# A nanobody against 6-carboxy-5,6,7,8-tetrahydropterin synthase

A proline stands in a surface loop of 6-carboxy-5,6,7,8-tetrahydropterin synthase, offering its nonpolar ring to a binder. A glutamate follows it, and helices bearing glutamines and a cysteine lie alongside. This site is the target of a nanobody. All structures and outcomes here come from computer prediction, not from measurement.

Target sequence: MSRYRLTVRRHFSAAHHLRNYDGKCAHLHGHNYKIEITVTGDELDDCGMLMDFGQLKQICDQVLDQYDHAYLNDLPEFVNINATSENIAACIFRQIACALPDDGVHLDQVKLYETDDSAVTYRED

Starting nanobody: DVQLQESGGGLVQAGGSLRLSCAASGSTSKIYTMGWWRQAPGKEREFVARISSDGNTELADSVKGRFTISIDSAENTLALQMNRLKPEDTAVYYCFATAAFYYWGQGTQVTVSS

Residues are numbered sequentially along each chain, with no antibody numbering scheme. At the start, the binder's W37, F96, Y102 and W104 gather around the target's P76. Its CDR3 loop also reaches the target's Q62, Q66 and Q95, while CDR1 lies against R94 and C98.

Every change is made in the binder. Each variant is built on and compared with the template, the best design so far, which stays in place until a variant ranks higher.

## CDR3 and CDR1 along the helices

What does A99S/F101L do in CDR3? The variant ranks about level with the template. Serine rests against the target's C98, which alanine only grazed, and leucine covers the target's Q62 and Q66 as phenylalanine did. An aromatic ring at 101 seems dispensable in this setting.

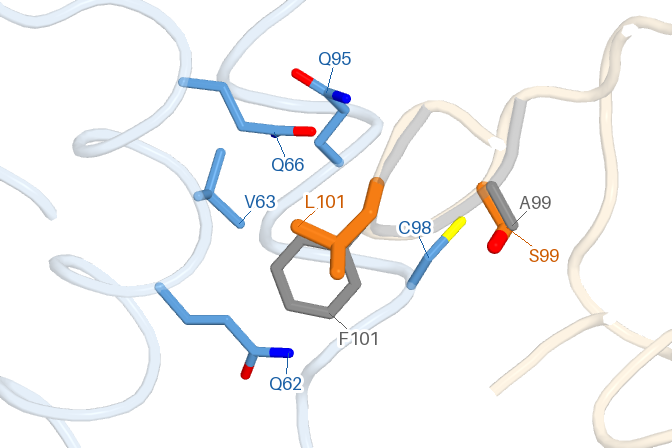
A99S/F101L near the target's Q62, Q66 and C98, with old side chains in gray, new ones in orange and target residues in blue. The close-ups each come from a single predicted structure, whose polar contacts are dashed; some don't hold up in repeat predictions, and the text doesn't count them.

How does A99G/F101H fare at the same positions? The ranking is essentially unchanged. Glycine makes a backbone hydrogen bond to the target's Q95 as the binder's A100 loses one, and histidine keeps Q62 but leaves Q66. The binder's K30 and Y32 gain hydrogen bonds to the target's L100 backbone and E77, respectively. Gains and losses may cancel.

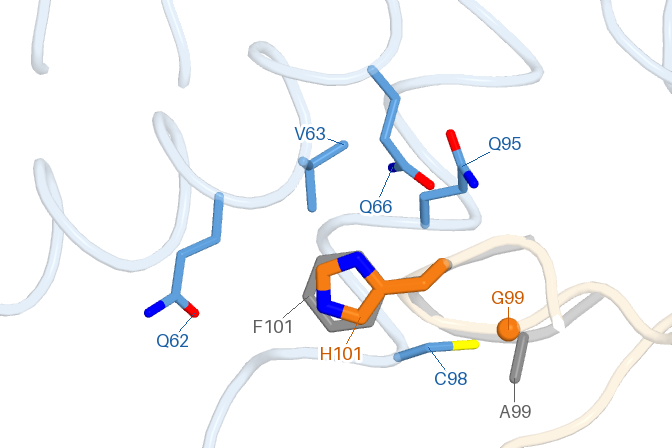
A99G/F101H with the target's Q62, Q66 and Q95.

What happens with K30M/A100E? It ranks far lower, and the complex cannot be placed reliably. In the template, K30 of CDR1 forms a salt bridge with the target's D102, and A100 of CDR3 nestles against the target's C98 and A99. Methionine cannot make that bridge, and glutamate brings bulk and charge to a nonpolar spot. Either could be responsible.

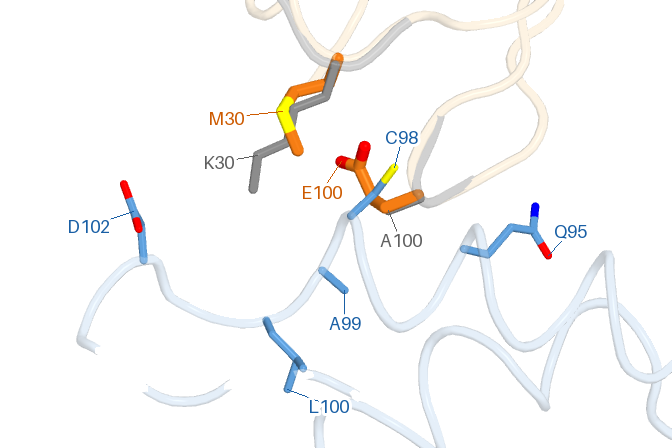
K30M/A100E beside the target's C98, A99 and D102.

And K30Y/Y32L, both in CDR1? This pair ranks lower. Tyrosine at 30 still touches the target's C98 but loses the hydrogen bond to its backbone and the salt bridge to D102. Leucine at 32 keeps contact with the target's R94 and C98. The lost polar contacts are a plausible cause, though leucine may also fit less well than a flat ring.

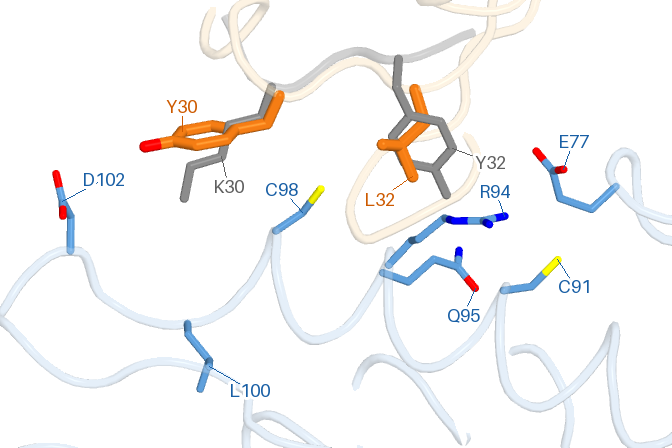
K30Y/Y32L with the target's R94, C98 and D102.

## The sides of CDR3 and neighbouring CDR1

Where does T98V/Y102G land? It ranks lower, with no dependable binding geometry. The binder's T98 only brushes the target's E77 and Q95, whereas Y102 lies against Q66, P76 and E77. Valine is about the size of threonine, so removing the whole ring at 102 looks the likelier cause.

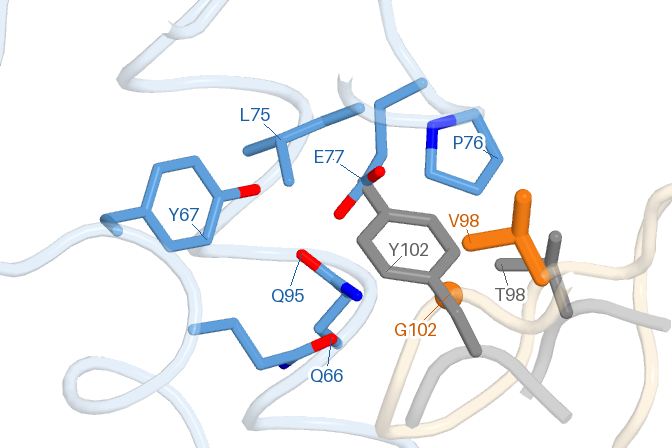
T98V/Y102G among the target's Q66, P76, E77 and Q95.

What comes of K30A/A99R? The result ranks far lower, and its position on the target is uncertain. Alanine at 30 cannot reach the target's D102. Arginine at 99 puts a long, charged chain where a methyl group sat near the target's Q95 and C98, and may crowd the loop. The two effects cannot be separated.

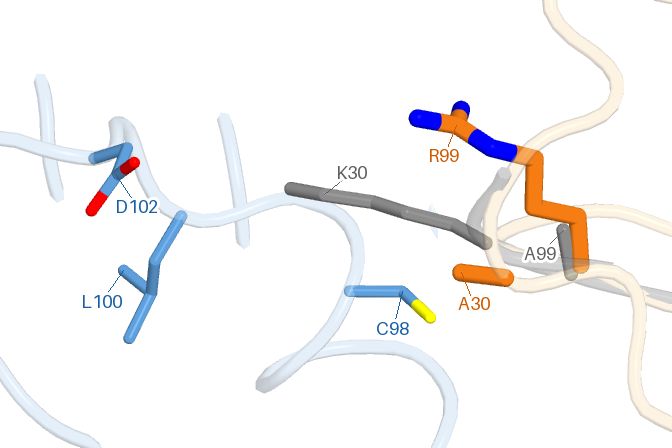
K30A/A99R near the target's C98, L100 and D102.

How does T33E/A99G compare? It ranks higher and becomes the template. Position 33 in CDR1 has no lasting target contact before or after, and position 99 still only skims the target's Q95 and C98. The gains lie elsewhere: the binder's K30 hydrogen-bonds to the target's L100 backbone, and its Y32 and Y102 to E77. The loops may settle differently, but neither change can be credited alone.

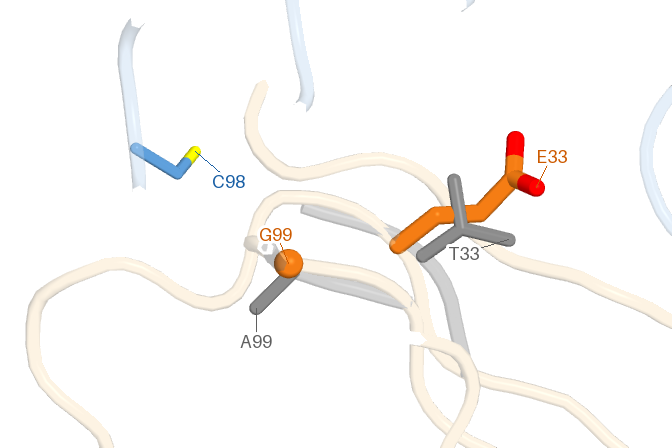
T33E/A99G shown with the target's C98.

What about T98I by itself? This variant ranks higher and is carried forward. Where threonine hardly reached the target's E77 and Q95, isoleucine packs against both. These polar residues have nonpolar carbon stems, and the larger side chain probably fills a gap beside them.

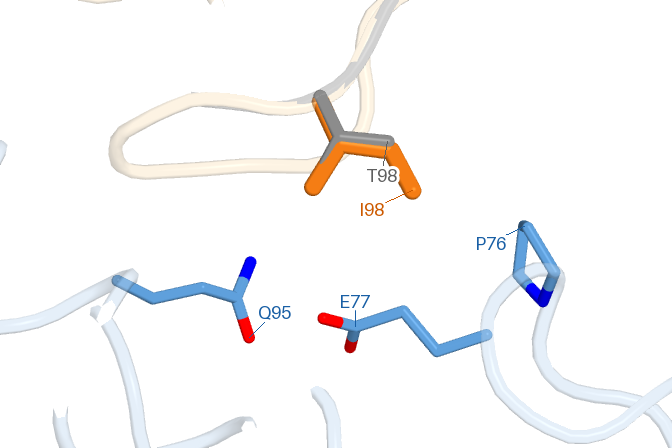
T98I beside the target's P76, E77 and Q95.

## The edge around the target's C98

What is the effect of K30W/A100Q? The pair ranks far lower, leaving no trustworthy model of the complex. Tryptophan removes the charge that paired with the target's D102, and glutamine needs more room than alanine beside the target's C98 and A99. Both are plausible costs.

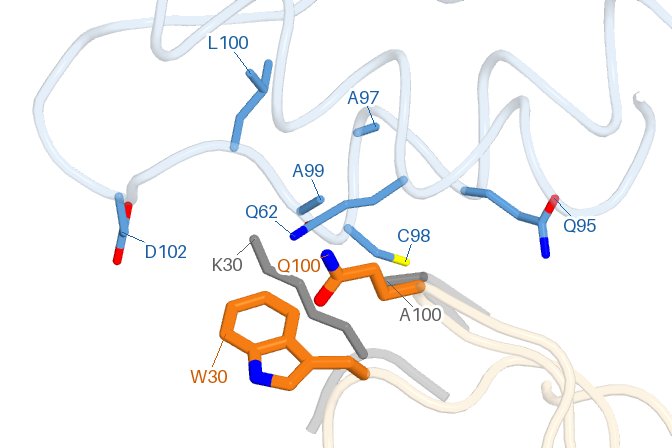
K30W/A100Q with the target's Q95, C98, A99 and D102.

And A100F alone? It ranks far lower. The ring reaches the target's Q62 and V63 and keeps A99, but the contact with C98 goes. Elsewhere, the binder's E58 stops packing against the target's N80, and its Y102 against Q66. A bulky residue here seems to shift the binder, at a cost that its new contacts do not repay.

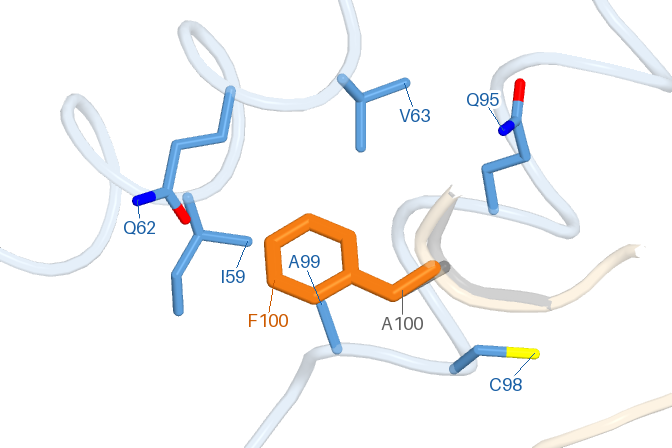
A100F among the target's Q62, V63, C98 and A99.

## Around the target's P76 loop

How does R50K/Y102V turn out? It ranks far lower. Position 50, in CDR2, makes only glancing contact with the target's loop as either residue. Valine at 102 keeps the backbone hydrogen bond to the target's Q66 and the contact with P76, but gives up packing on Q66, L75 and E77 and the hydrogen bond to E77. The binder's Y32 and A100 also lose hydrogen bonds. Valine is probably too small for this space.

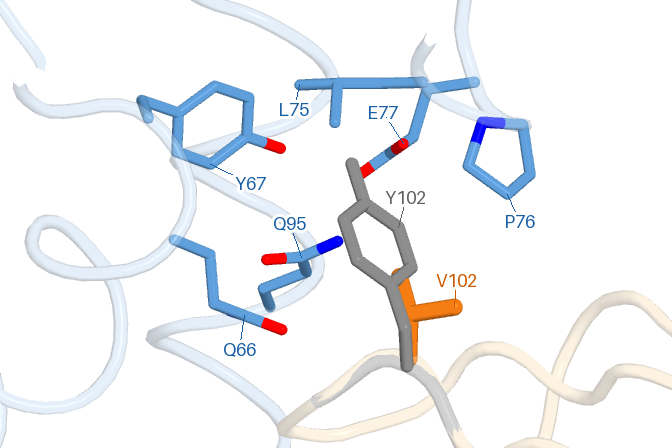
Y102V with the target's Q66, L75, P76 and E77.

What follows from F96R/F101V in CDR3? The design ranks far lower and finds no convincing placement. The binder's F96 lay against the target's P76, and F101 across Q62, V63 and Q66. Arginine brings charge to the proline's nonpolar surface and valine shortens the reach at 101, so both contacts may suffer.

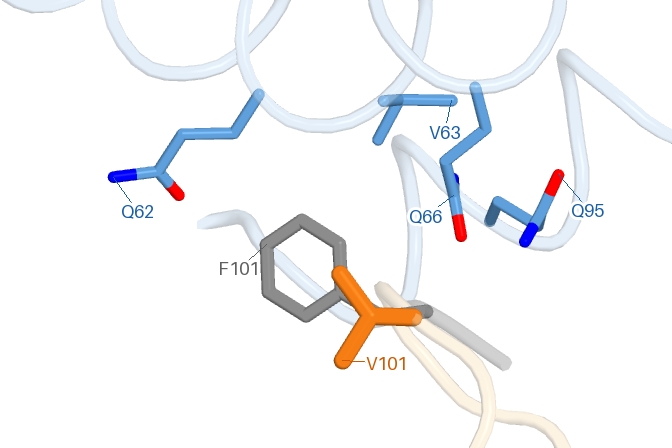
F101V near the target's Q62, V63 and Q66.

How do the conservative changes F96Y/I98V fare? Together they rank lower. Tyrosine still sits on the target's P76, but valine draws back from E77 and Q95. The binder's Y102 gains a hydrogen bond to the target's Y67, while its A100 loses one to Q95. The result fits the idea that position 98 needs isoleucine's reach, although the added hydroxyl at 96 may also matter.

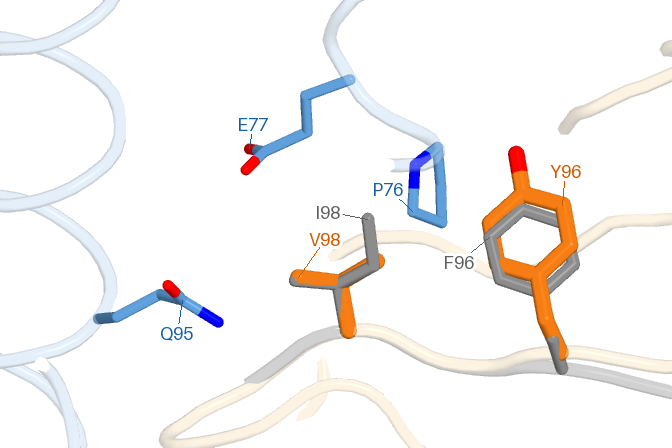
F96Y/I98V beside the target's P76, E77 and Q95.

What does R50S/Y102F bring? It ranks higher and takes over as the template. Serine at 50 gives up arginine's faint contacts. Phenylalanine at 102 cannot hydrogen-bond to the target's E77 as tyrosine did, but it keeps the old packing and adds Y67, C91 and Q95. Without the hydroxyl, the ring may settle deeper.

The binder's framework residue R45 also gains contact with the target's D74, including a hydrogen bond to its backbone. These gains come despite lost contacts at the binder's Y32, W37 and E58, and despite its E33 now lying near the like-charged E77 of the target. Either change could contribute.

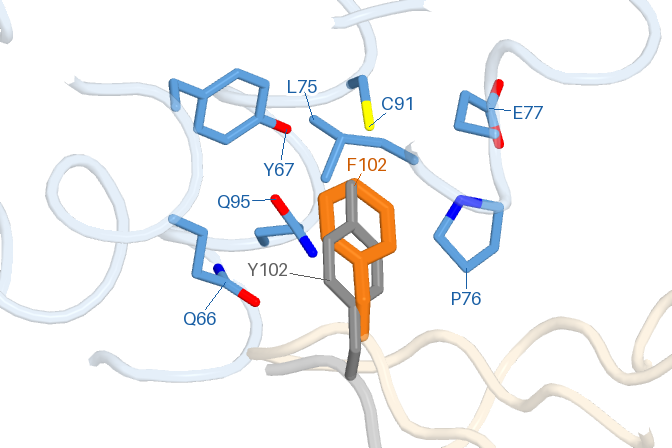
Y102F among the target's Q66, Y67, L75, P76, E77, C91 and Q95.

## CDR1 beside the target's R94, with CDR3

What happens with Y32R? This single change ranks far lower, and the predicted arrangement becomes unreliable. Tyrosine lay against the target's R94 and C98. Arginine removes that flat surface and would bring a positive charge close to another, which may explain the fall.

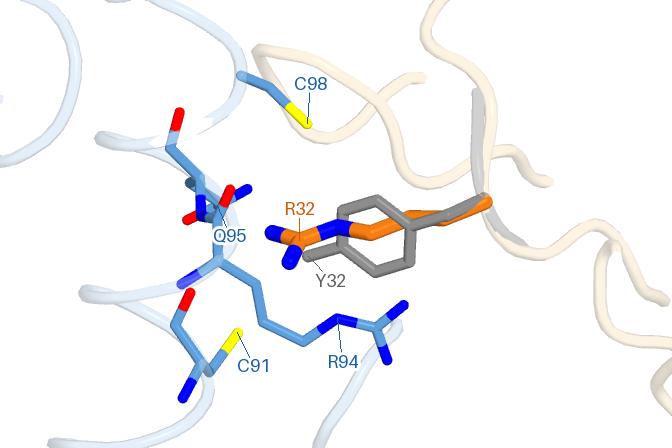
Y32R near the target's R94 and C98, with the variant laid onto the template's pose.

And Y32Q/F102R? The variant ranks far lower. Glutamine hydrogen-bonds to the backbone of the target's R94 but leaves C98. Arginine at 102 forms a salt bridge with the target's E77 but loses Y67, C91 and Q95. The binder's R45 lets go of the target's D74, while its W37 and E58 regain contacts. The new polar bonds apparently do not replace the packing of the rings.

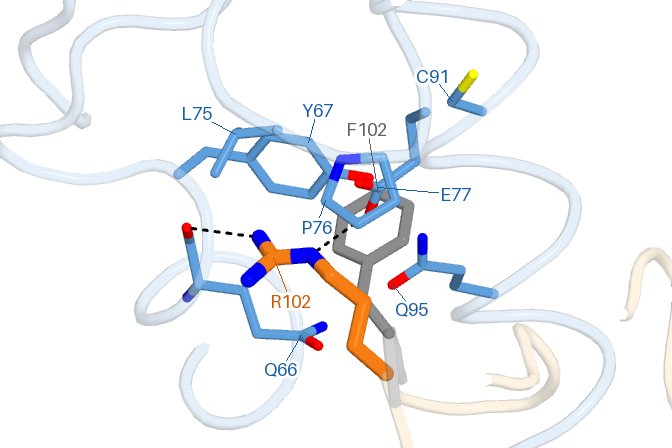
F102R with the target's Q66, Y67, E77, C91 and Q95.

Where does Y32H/F101L stand? It ranks far lower, with no well-defined fit to the target. Histidine offers the target's R94 and C98 a smaller, more polar ring, and leucine replaces the ring lying across Q62, V63 and Q66. Since F101L was tolerated earlier, Y32H is the stronger suspect, though the template has changed since then.

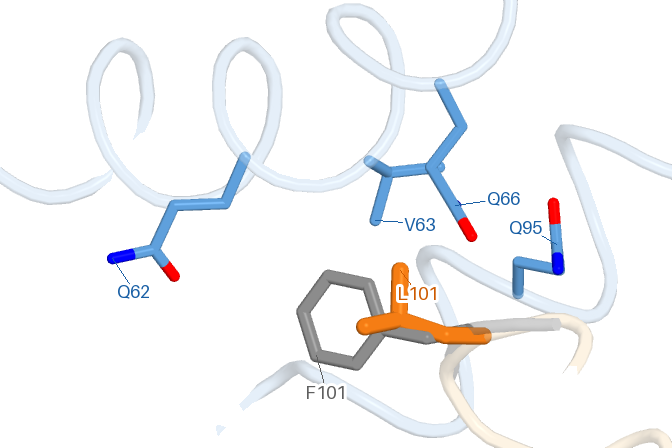
F101L near the target's Q62, V63 and Q66, with the variant laid onto the template's pose.

## What the target wants

The best design carries T33E/R50S/T98I/A99G/Y102F. It ranks far higher than the starting nanobody, and its interface is predicted with confidence.

Final nanobody: DVQLQESGGGLVQAGGSLRLSCAASGSTSKIYEMGWWRQAPGKEREFVASISSDGNTELADSVKGRFTISIDSAENTLALQMNRLKPEDTAVYYCFAIGAFFYWGQGTQVTVSS

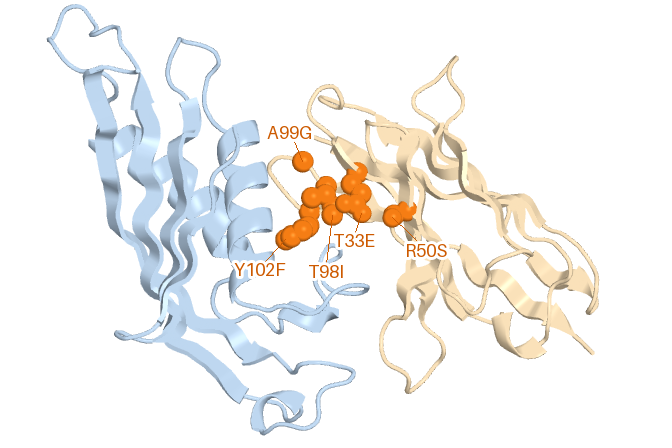
The whole final complex, with the target in pale blue, the binder in pale orange and side chains that differ from the start as orange spheres.

The predictions favor a nonpolar cluster around the target's P76, made of the binder's F96, I98, F102 and W104. Position 102 suits a large, nonpolar ring reaching toward the target's Y67 and C91, and position 98 suits isoleucine over shorter side chains. Phenylalanine at 101 covers the target's Q62, V63 and Q66, though this position shows some tolerance.

Near the target's Q95 and C98, the predictions favor small residues at the binder's 99 and 100. In CDR1 they favor tyrosine at 32, against the target's R94 and C98, and lysine at 30, paired with D102. Every variant lacking that lysine ranks lower, although each also carries another change.

The clearest things to avoid are bulk at the binder's position 100 and arginine at 32. Paired changes also argue against shrinking position 102 or putting a charge at 96 or 102, even when that charge makes a salt bridge.